# A helical minibinder against a PemK/MazF toxin

The surface covered by this binder was a patch of beta strands and neighbouring loops, made up of a tryptophan, an arginine, glycines and several aliphatic residues. It belonged to a PemK/MazF family toxin from a type II toxin-antitoxin system of Actinomycetota.

Target sequence: MIAGLGHGQVWWADMDKVRPVVVLTRSGIAERLSRVVIAPVTGVVRDIPTEIPIGTEAGVADGSVVNVDNVQLVPVDRLLGRAGTIPEERWTEVCAAVAHMMGCSRAVPTLAEGSSPMR

Starting minibinder, 91 residues: MRISEKARELLEILEANAERIGPENADLANSVRRELKEILEEAERAEREGAPQEEMDELARRLERMHKAMKILFGAAGISTDEIRRIMEAN

The predicted pose of the binder on its target:
């Protein structure tokens, strides 16, 4: 468990190599869990909708992307130290990328109300 | 060993090996240094004032994460596993 752990935080993580990750598991619950959902941050850019450009404003190198297609559940003991935070005003971009990765339509709240399927 | 003494020891180890870490690991090293300094300051106050066990337990968990982070940091810098163990347990 990590006190104060929450979504939007960027952490250095012991993955395939040490890399930044964005915590996706929501604040309030994340700090109570032994495993949390993360999206890795990488410098390998494929220019697809599920990649969110981030940089020094989030505590990582400019030219980085959050790779929402590679979300993973990881033990919290893989999280080493805080690198930064996704600016609050940009979190909706991450939410939209997650919805896209899941095959959701653009209008997530409308989709949650049983909207007609869109493709 | 007191939490403050261990935190100080880890800070000394980190500083003694700073040149080996290199620029690509500098941001992680800075995060570890900052957290260790915070742990040290909080532990010294807590030990002096007799903080509740829950607070001491949280400080110990934070310190354990920094101990693990330092081993990983040194490994990323190319320091061998055997040397890392000796460094992290050195006098």
């Amino acid at each position: 468990m990590i006190a104060g752990l929450g979504h939007g935080q960027v952490w250095w993580a012991d993955m395939d190599k040490v890399r930044p990750v964005v915590v996706l598991t929501r604040s309030g619950i994340a700090e109570r869990l032994s495993r949390v959902v993360i999206a890795p941050v990488t410098g390998v850019v494929r220019d697809i909708p599920t990649e969110i450009p981030i940089g020094t404003e989030a505590g990582v190198a400019d030219g980085s992307v959050v790779n929402v297609d590679n979300v993973q559940l990881v033990p919290v003991d893989r999280l080493l130290g805080r690198a930064g935070t996704i600016p609050e005003e940009r979190w909706t971009e991450v939410c939209a990328a997650v919805a896209h990765m899941m095959g959701c339509s653009r209008a997530v709240p409308t989709l949650a109300e049983g909207s007609s399927p869109m493709r | 060993m007191r939490i403050s003494e261990k935190a100080r020891e880890l800070l000394e180890i980190l500083e003694a090996n700073a040149e080996r870490i290199g620029p690509e690991n500098a941001d992680l090293a800075n995060s570890v240094r900052r957290e260790l300094k915070e742990i040290l300051e909080e532990a010294e106050r807590a030990e002096r004032e007799g903080a509740p066990q829950e607070e001491m337990d949280e400080l110990a968990r934070r310190l354990e994460r920094m101990h693990k982070a330092m081993k990983i940091l040194f490994g990323a810098a190319g320091i061998s596993t055997d040397e890392i163990r000796r460094i992290m347990e050195a006098n």

Each step made one or two swaps in the parent sequence, meaning the best design up to that point. All structures, and all verdicts on whether binding rose, fell or held steady, came from computation rather than measurement.

## Along helices 2 and 3

Step 1, L to E at position 28 in the binder's helix 2, was predicted to weaken binding. It replaced a hydrophobic side chain with an acidic one. Neither the parent sequence nor the variant could be placed reliably on the toxin, so no contact could account for the result.

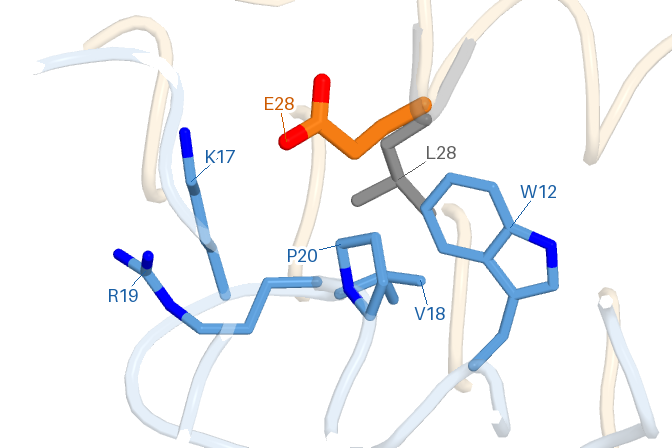
L to E at position 28, with the old side chain in gray, the new one in orange and target residues W12, K17, V18, R19 and P20 in blue. Here and below, any dashes link polar atoms that lie close in one sampled model; the text follows the consensus of the predictions, so the two can differ.

Step 2 paired E to S at position 24, in a loop, with L to K at position 28, and underperformed in silico. Both swaps shifted the binder toward positive charge, but its placement stayed uncertain and their effects could not be separated.

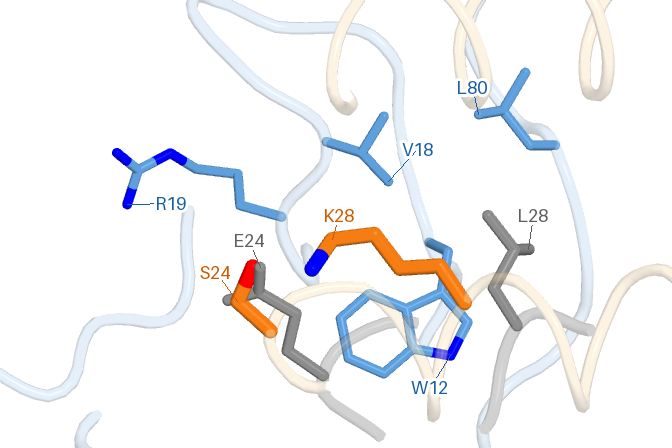
E to S at position 24 and L to K at position 28, with target W12, V18, R19 and L80.

In step 3, D to W at position 27 and L to I at position 28 were together predicted to be deleterious. A large aromatic ring beside a beta-branched residue on helix 2 still left the binder without a dependable binding mode.

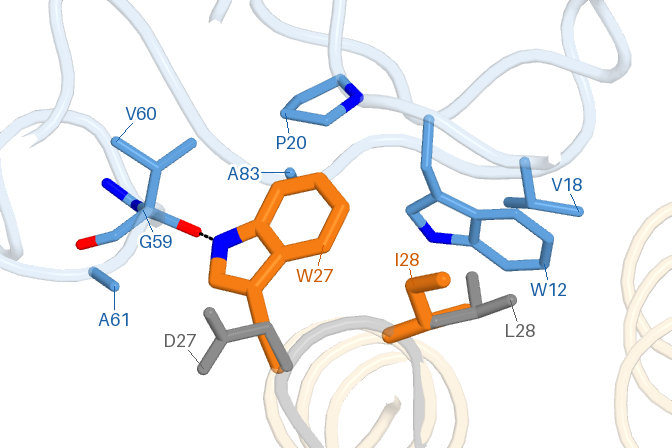
D to W at position 27 and L to I at position 28, with target residues including W12, V18, V60 and A61.

Step 4 combined D to E at position 27 with K to L at position 68, and was predicted to weaken binding. The acid on helix 2 grew longer and helix 3 lost a positive charge, but the complex was too uncertain to show which mattered.

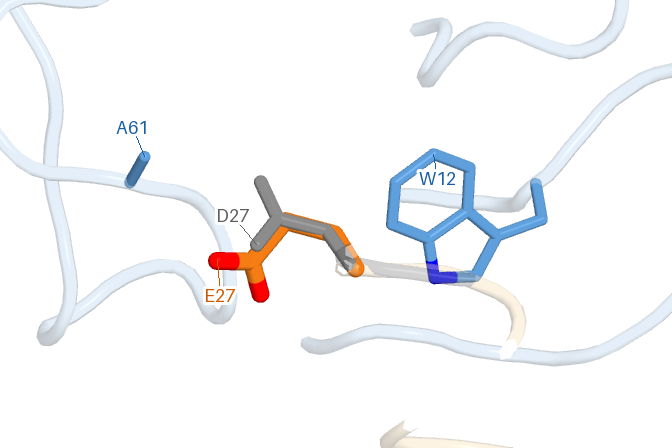
D to E at position 27, with target W12 and A61.

L to Y at position 28, in step 5, was predicted to be neutral. Tyrosine was tolerated better than glutamate, perhaps because it kept a broad nonpolar surface, though no trustworthy structure backed that inference.

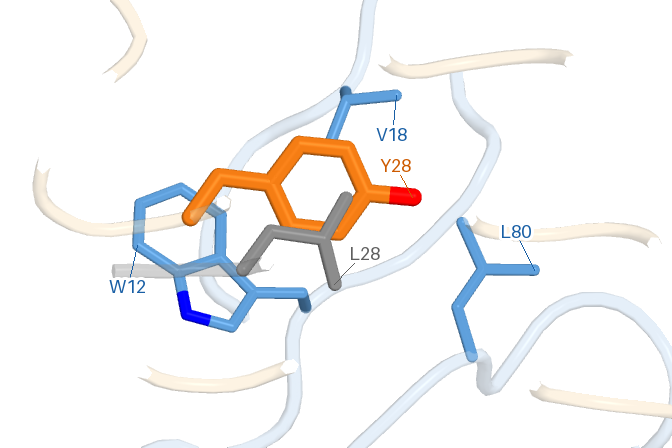
L to Y at position 28, with target W12, V18 and L80.

Step 6, K to I at position 68, underperformed in silico. This time the helix 3 lysine gave way to an aliphatic residue with no accompanying swap. The binder's orientation remained unresolved, as did the reason for the loss.

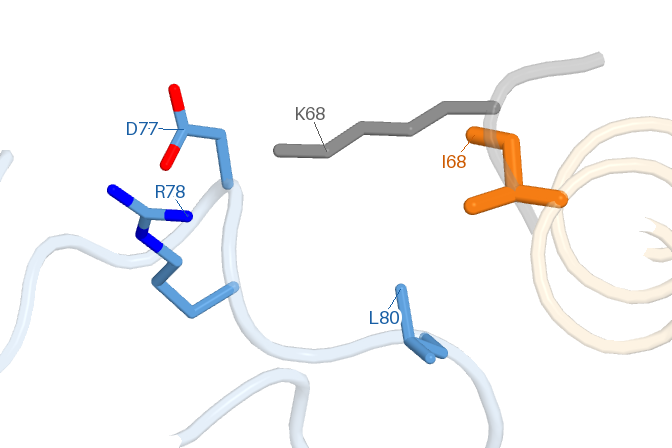
K to I at position 68, with target D77, R78 and L80.

Weaker binding was predicted for step 7, R to Y at position 65. It exchanged a flexible, charged side chain on helix 3 for an aromatic one, again without reliable contacts to interpret. The starting design remained the parent sequence.

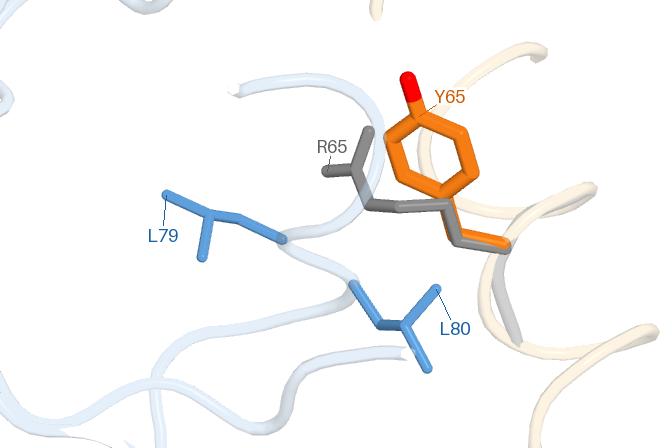
R to Y at position 65, with target L79 and L80.

## Facing the target's strands

Step 8, E to N at position 35 in helix 2, was predicted to strengthen binding greatly. The binder now took up a well-defined position, with its N35 hydrogen bonded to the backbone of target R82.

Asparagine's neutral amide can both donate and accept hydrogen bonds, which suits the exposed backbone of a strand. Glutamate is longer, normally only accepts, and is costly to strip of water, so it may have fitted poorly here. N35 was carried forward.

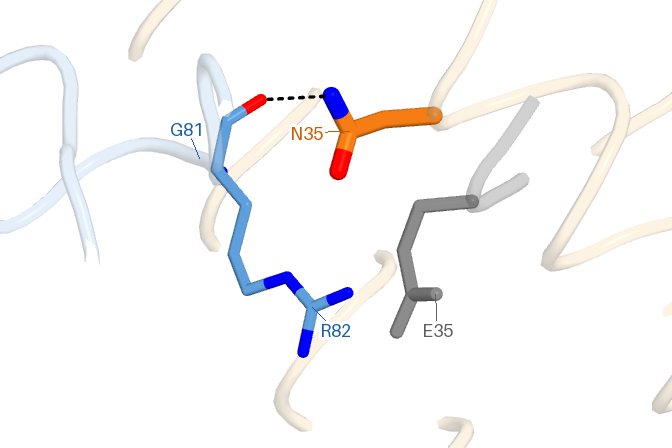
E to N at position 35, with target G81 and R82.

In step 9, A to L at position 69 in helix 3 outperformed the parent sequence in silico. Alanine had touched only target L80, whereas leucine also reached W12 and V18, probably filling the space between these hydrophobic side chains more fully.

Elsewhere, binder R65 lost its contact with target I2, and binder K68 lost a hydrogen bond to the backbone of target D77. The added packing apparently outweighed those losses, and L69 was kept.

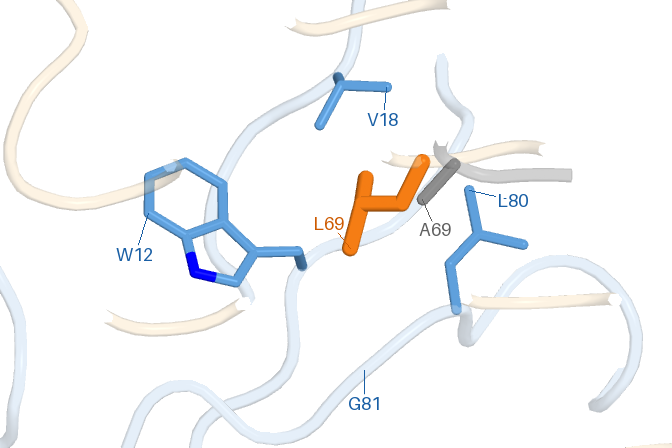
A to L at position 69, with target W12, V18, L80 and G81.

## The target's loop and strand backbone

Step 10 joined D to A at position 27 with I to S at position 72, and the pair was predicted to be beneficial. Binder D27 had rested against target W12 and A61 and hydrogen bonded to the A61 backbone. Alanine gave up that bond and lay against W12 and V60. On helix 3, S72 touched target V18 as isoleucine had, while binder L69 lost contact with V18.

Alanine favors helices more than aspartate does and may have suited these nonpolar neighbours, but neither swap was tested alone, so neither could take the credit. Both entered the parent sequence.

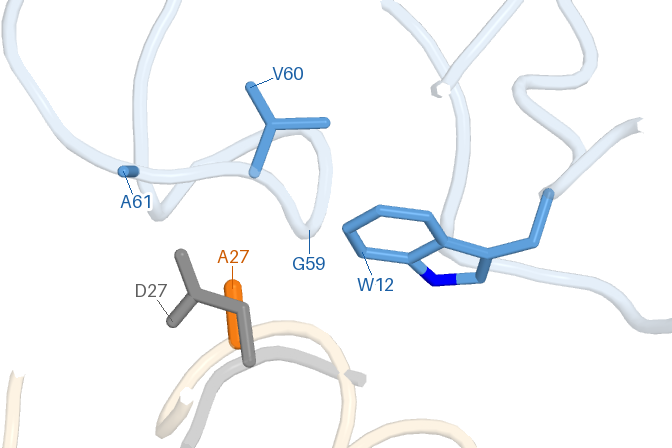
D to A at position 27, with target W12, G59, V60 and A61.

Step 11, R to I at position 34 plus N to Y at position 35, was predicted to weaken binding severely. Binder R34 had hydrogen bonded to the backbone of target A83, while isoleucine, with no polar side-chain atoms, made no lasting contact. Y35 kept the bond to the target's R82 backbone and leaned on G81 and R82. Binder R65 also gained a bond to the backbone of target L80, and binder L69 regained target V18.

These new contacts did not rescue the design. Losing the arginine's bond or crowding the strand with tyrosine could each have been responsible, and both swaps were discarded.

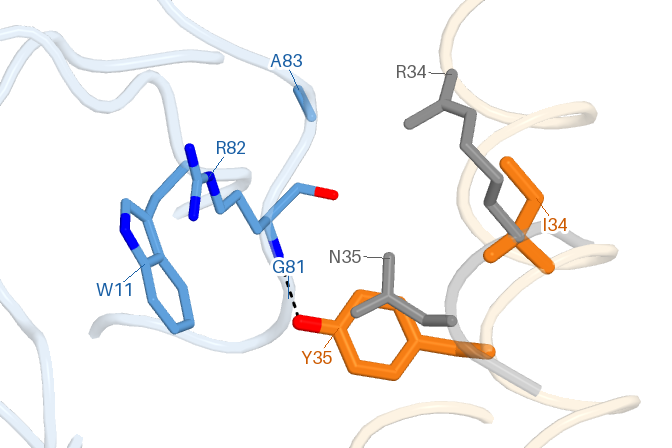
R to I at position 34 and N to Y at position 35, with target W11, G81, R82 and A83.

## Around the rim

A to E at position 27, in step 12, was predicted to leave binding about the same. Glutamate kept alanine's contact with target V60 but not with W12. Since an acid could return here without an evident penalty, removing negative charge seemed an unlikely explanation for step 10.

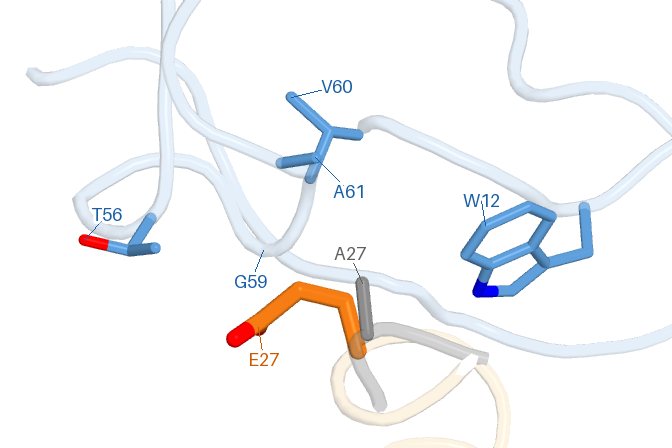
A to E at position 27, with target W12, T56, G59, V60 and A61.

Step 13, G to K at position 78, came out neutral in silico. Neither residue in this binder loop engaged the toxin consistently, so the lysine probably just faced solvent. The parent sequence stayed as it was.

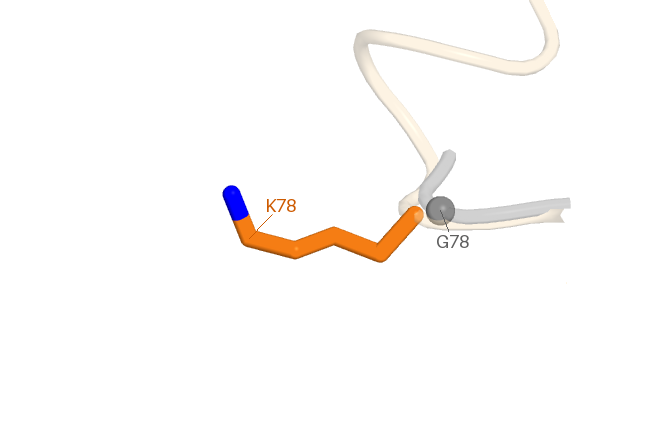
G to K at position 78, with no target residue near enough to be drawn.

## Around the target's tryptophan

Step 14 made the swaps L to P at position 28 and L to M at position 69, and underperformed by a wide margin in silico. The contacts did not explain the drop: P28 still touched target W12, and M69 added target V18 to leucine's W12 and L80. Proline lacks a backbone amide hydrogen and may have distorted helix 2, although a cost from methionine could not be excluded.

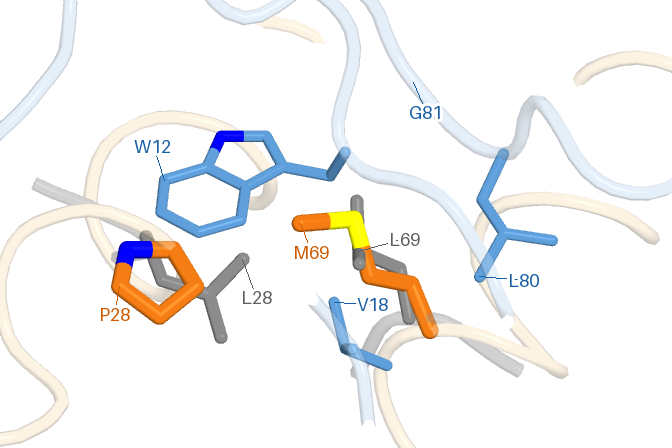
L to P at position 28 and L to M at position 69, with target W12, V18, L80 and G81.

In step 15, A to M at position 27 was predicted to be neutral. Where alanine had met target W12 and V60, methionine stretched along T56, G59, V60 and A61. Trading the tryptophan for wider coverage of the loop brought no clear advantage, so alanine stayed.

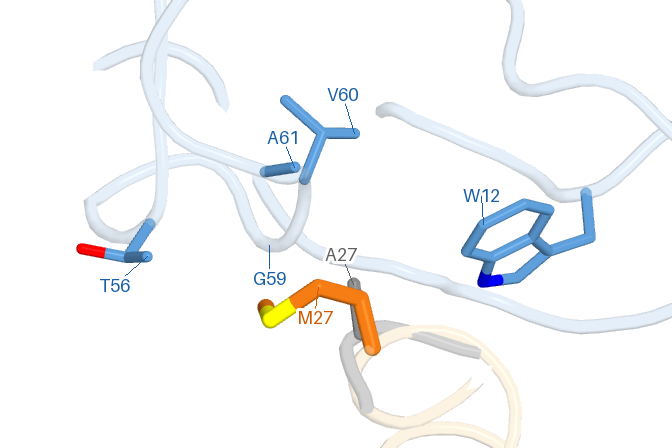
A to M at position 27, with target W12, T56, G59, V60 and A61.

Step 16, S to L at position 31 with K to Y at position 68, was predicted to be strongly deleterious. On helix 2, S31 had sat against target W12 and hydrogen bonded to it, while K68 on helix 3 had lain against target L80. After the swaps, the binder could no longer be placed with confidence.

Leucine removed a hydroxyl and added bulk beside the tryptophan, which plausibly spoiled a close fit. The tyrosine may also have contributed, and neither swap was kept.

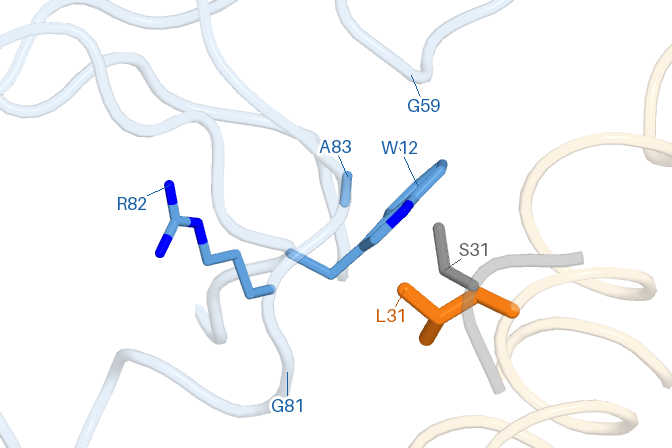
S to L at position 31, with target W12, G59, G81, R82 and A83.

## The whole interface

The best design was the one from step 10, which far outperformed the start in silico and had a confidently predicted interface. It carried E to N at position 35, A to L at position 69, D to A at position 27 and I to S at position 72.

Final sequence: MRISEKARELLEILEANAERIGPENAALANSVRRNLKEILEEAERAEREGAPQEEMDELARRLERMHKLMKSLFGAAGISTDEIRRIMEAN

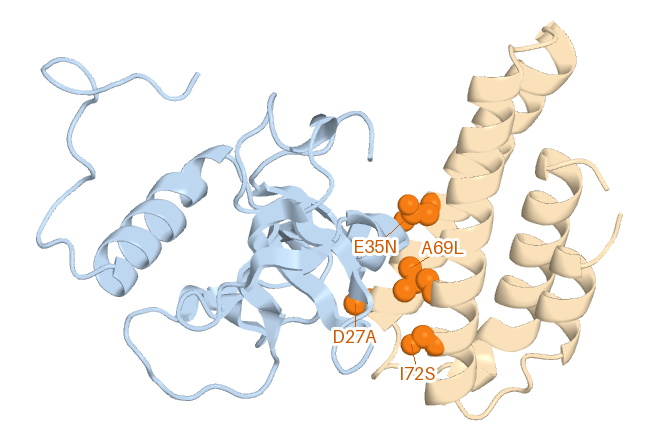
The whole final complex, with the target in pale blue, the binder in pale orange and the side chains that differ from the start as orange spheres.

The predictions favored a binder that offered hydrogen bonds to the target's strand backbone and nonpolar packing to its W12, V18 and L80. The clearest evidence was for a compact amide at binder position 35, facing the backbone of target R82, and for leucine over alanine at position 69. The best design also held a long hydrogen bond donor at position 34, a leucine at 28 and a small hydroxyl at 31 against target W12, and the long side chains of R65 and K68 against target L80.

Other binder positions looked less demanding. Position 27 accepted alanine, glutamate or methionine, serine sufficed at 72, and position 78 tolerated lysine.

The predictions argued against glutamate at position 35 and, in the uncertainly placed starting design, against glutamate at 28, tyrosine at 65 and isoleucine at 68. The largest predicted losses came from paired swaps, so their warnings were tentative: avoid proline in helix 2, and avoid replacing its hydrogen bonding residues at 31, 34 and 35 with bulky aliphatic or aromatic ones.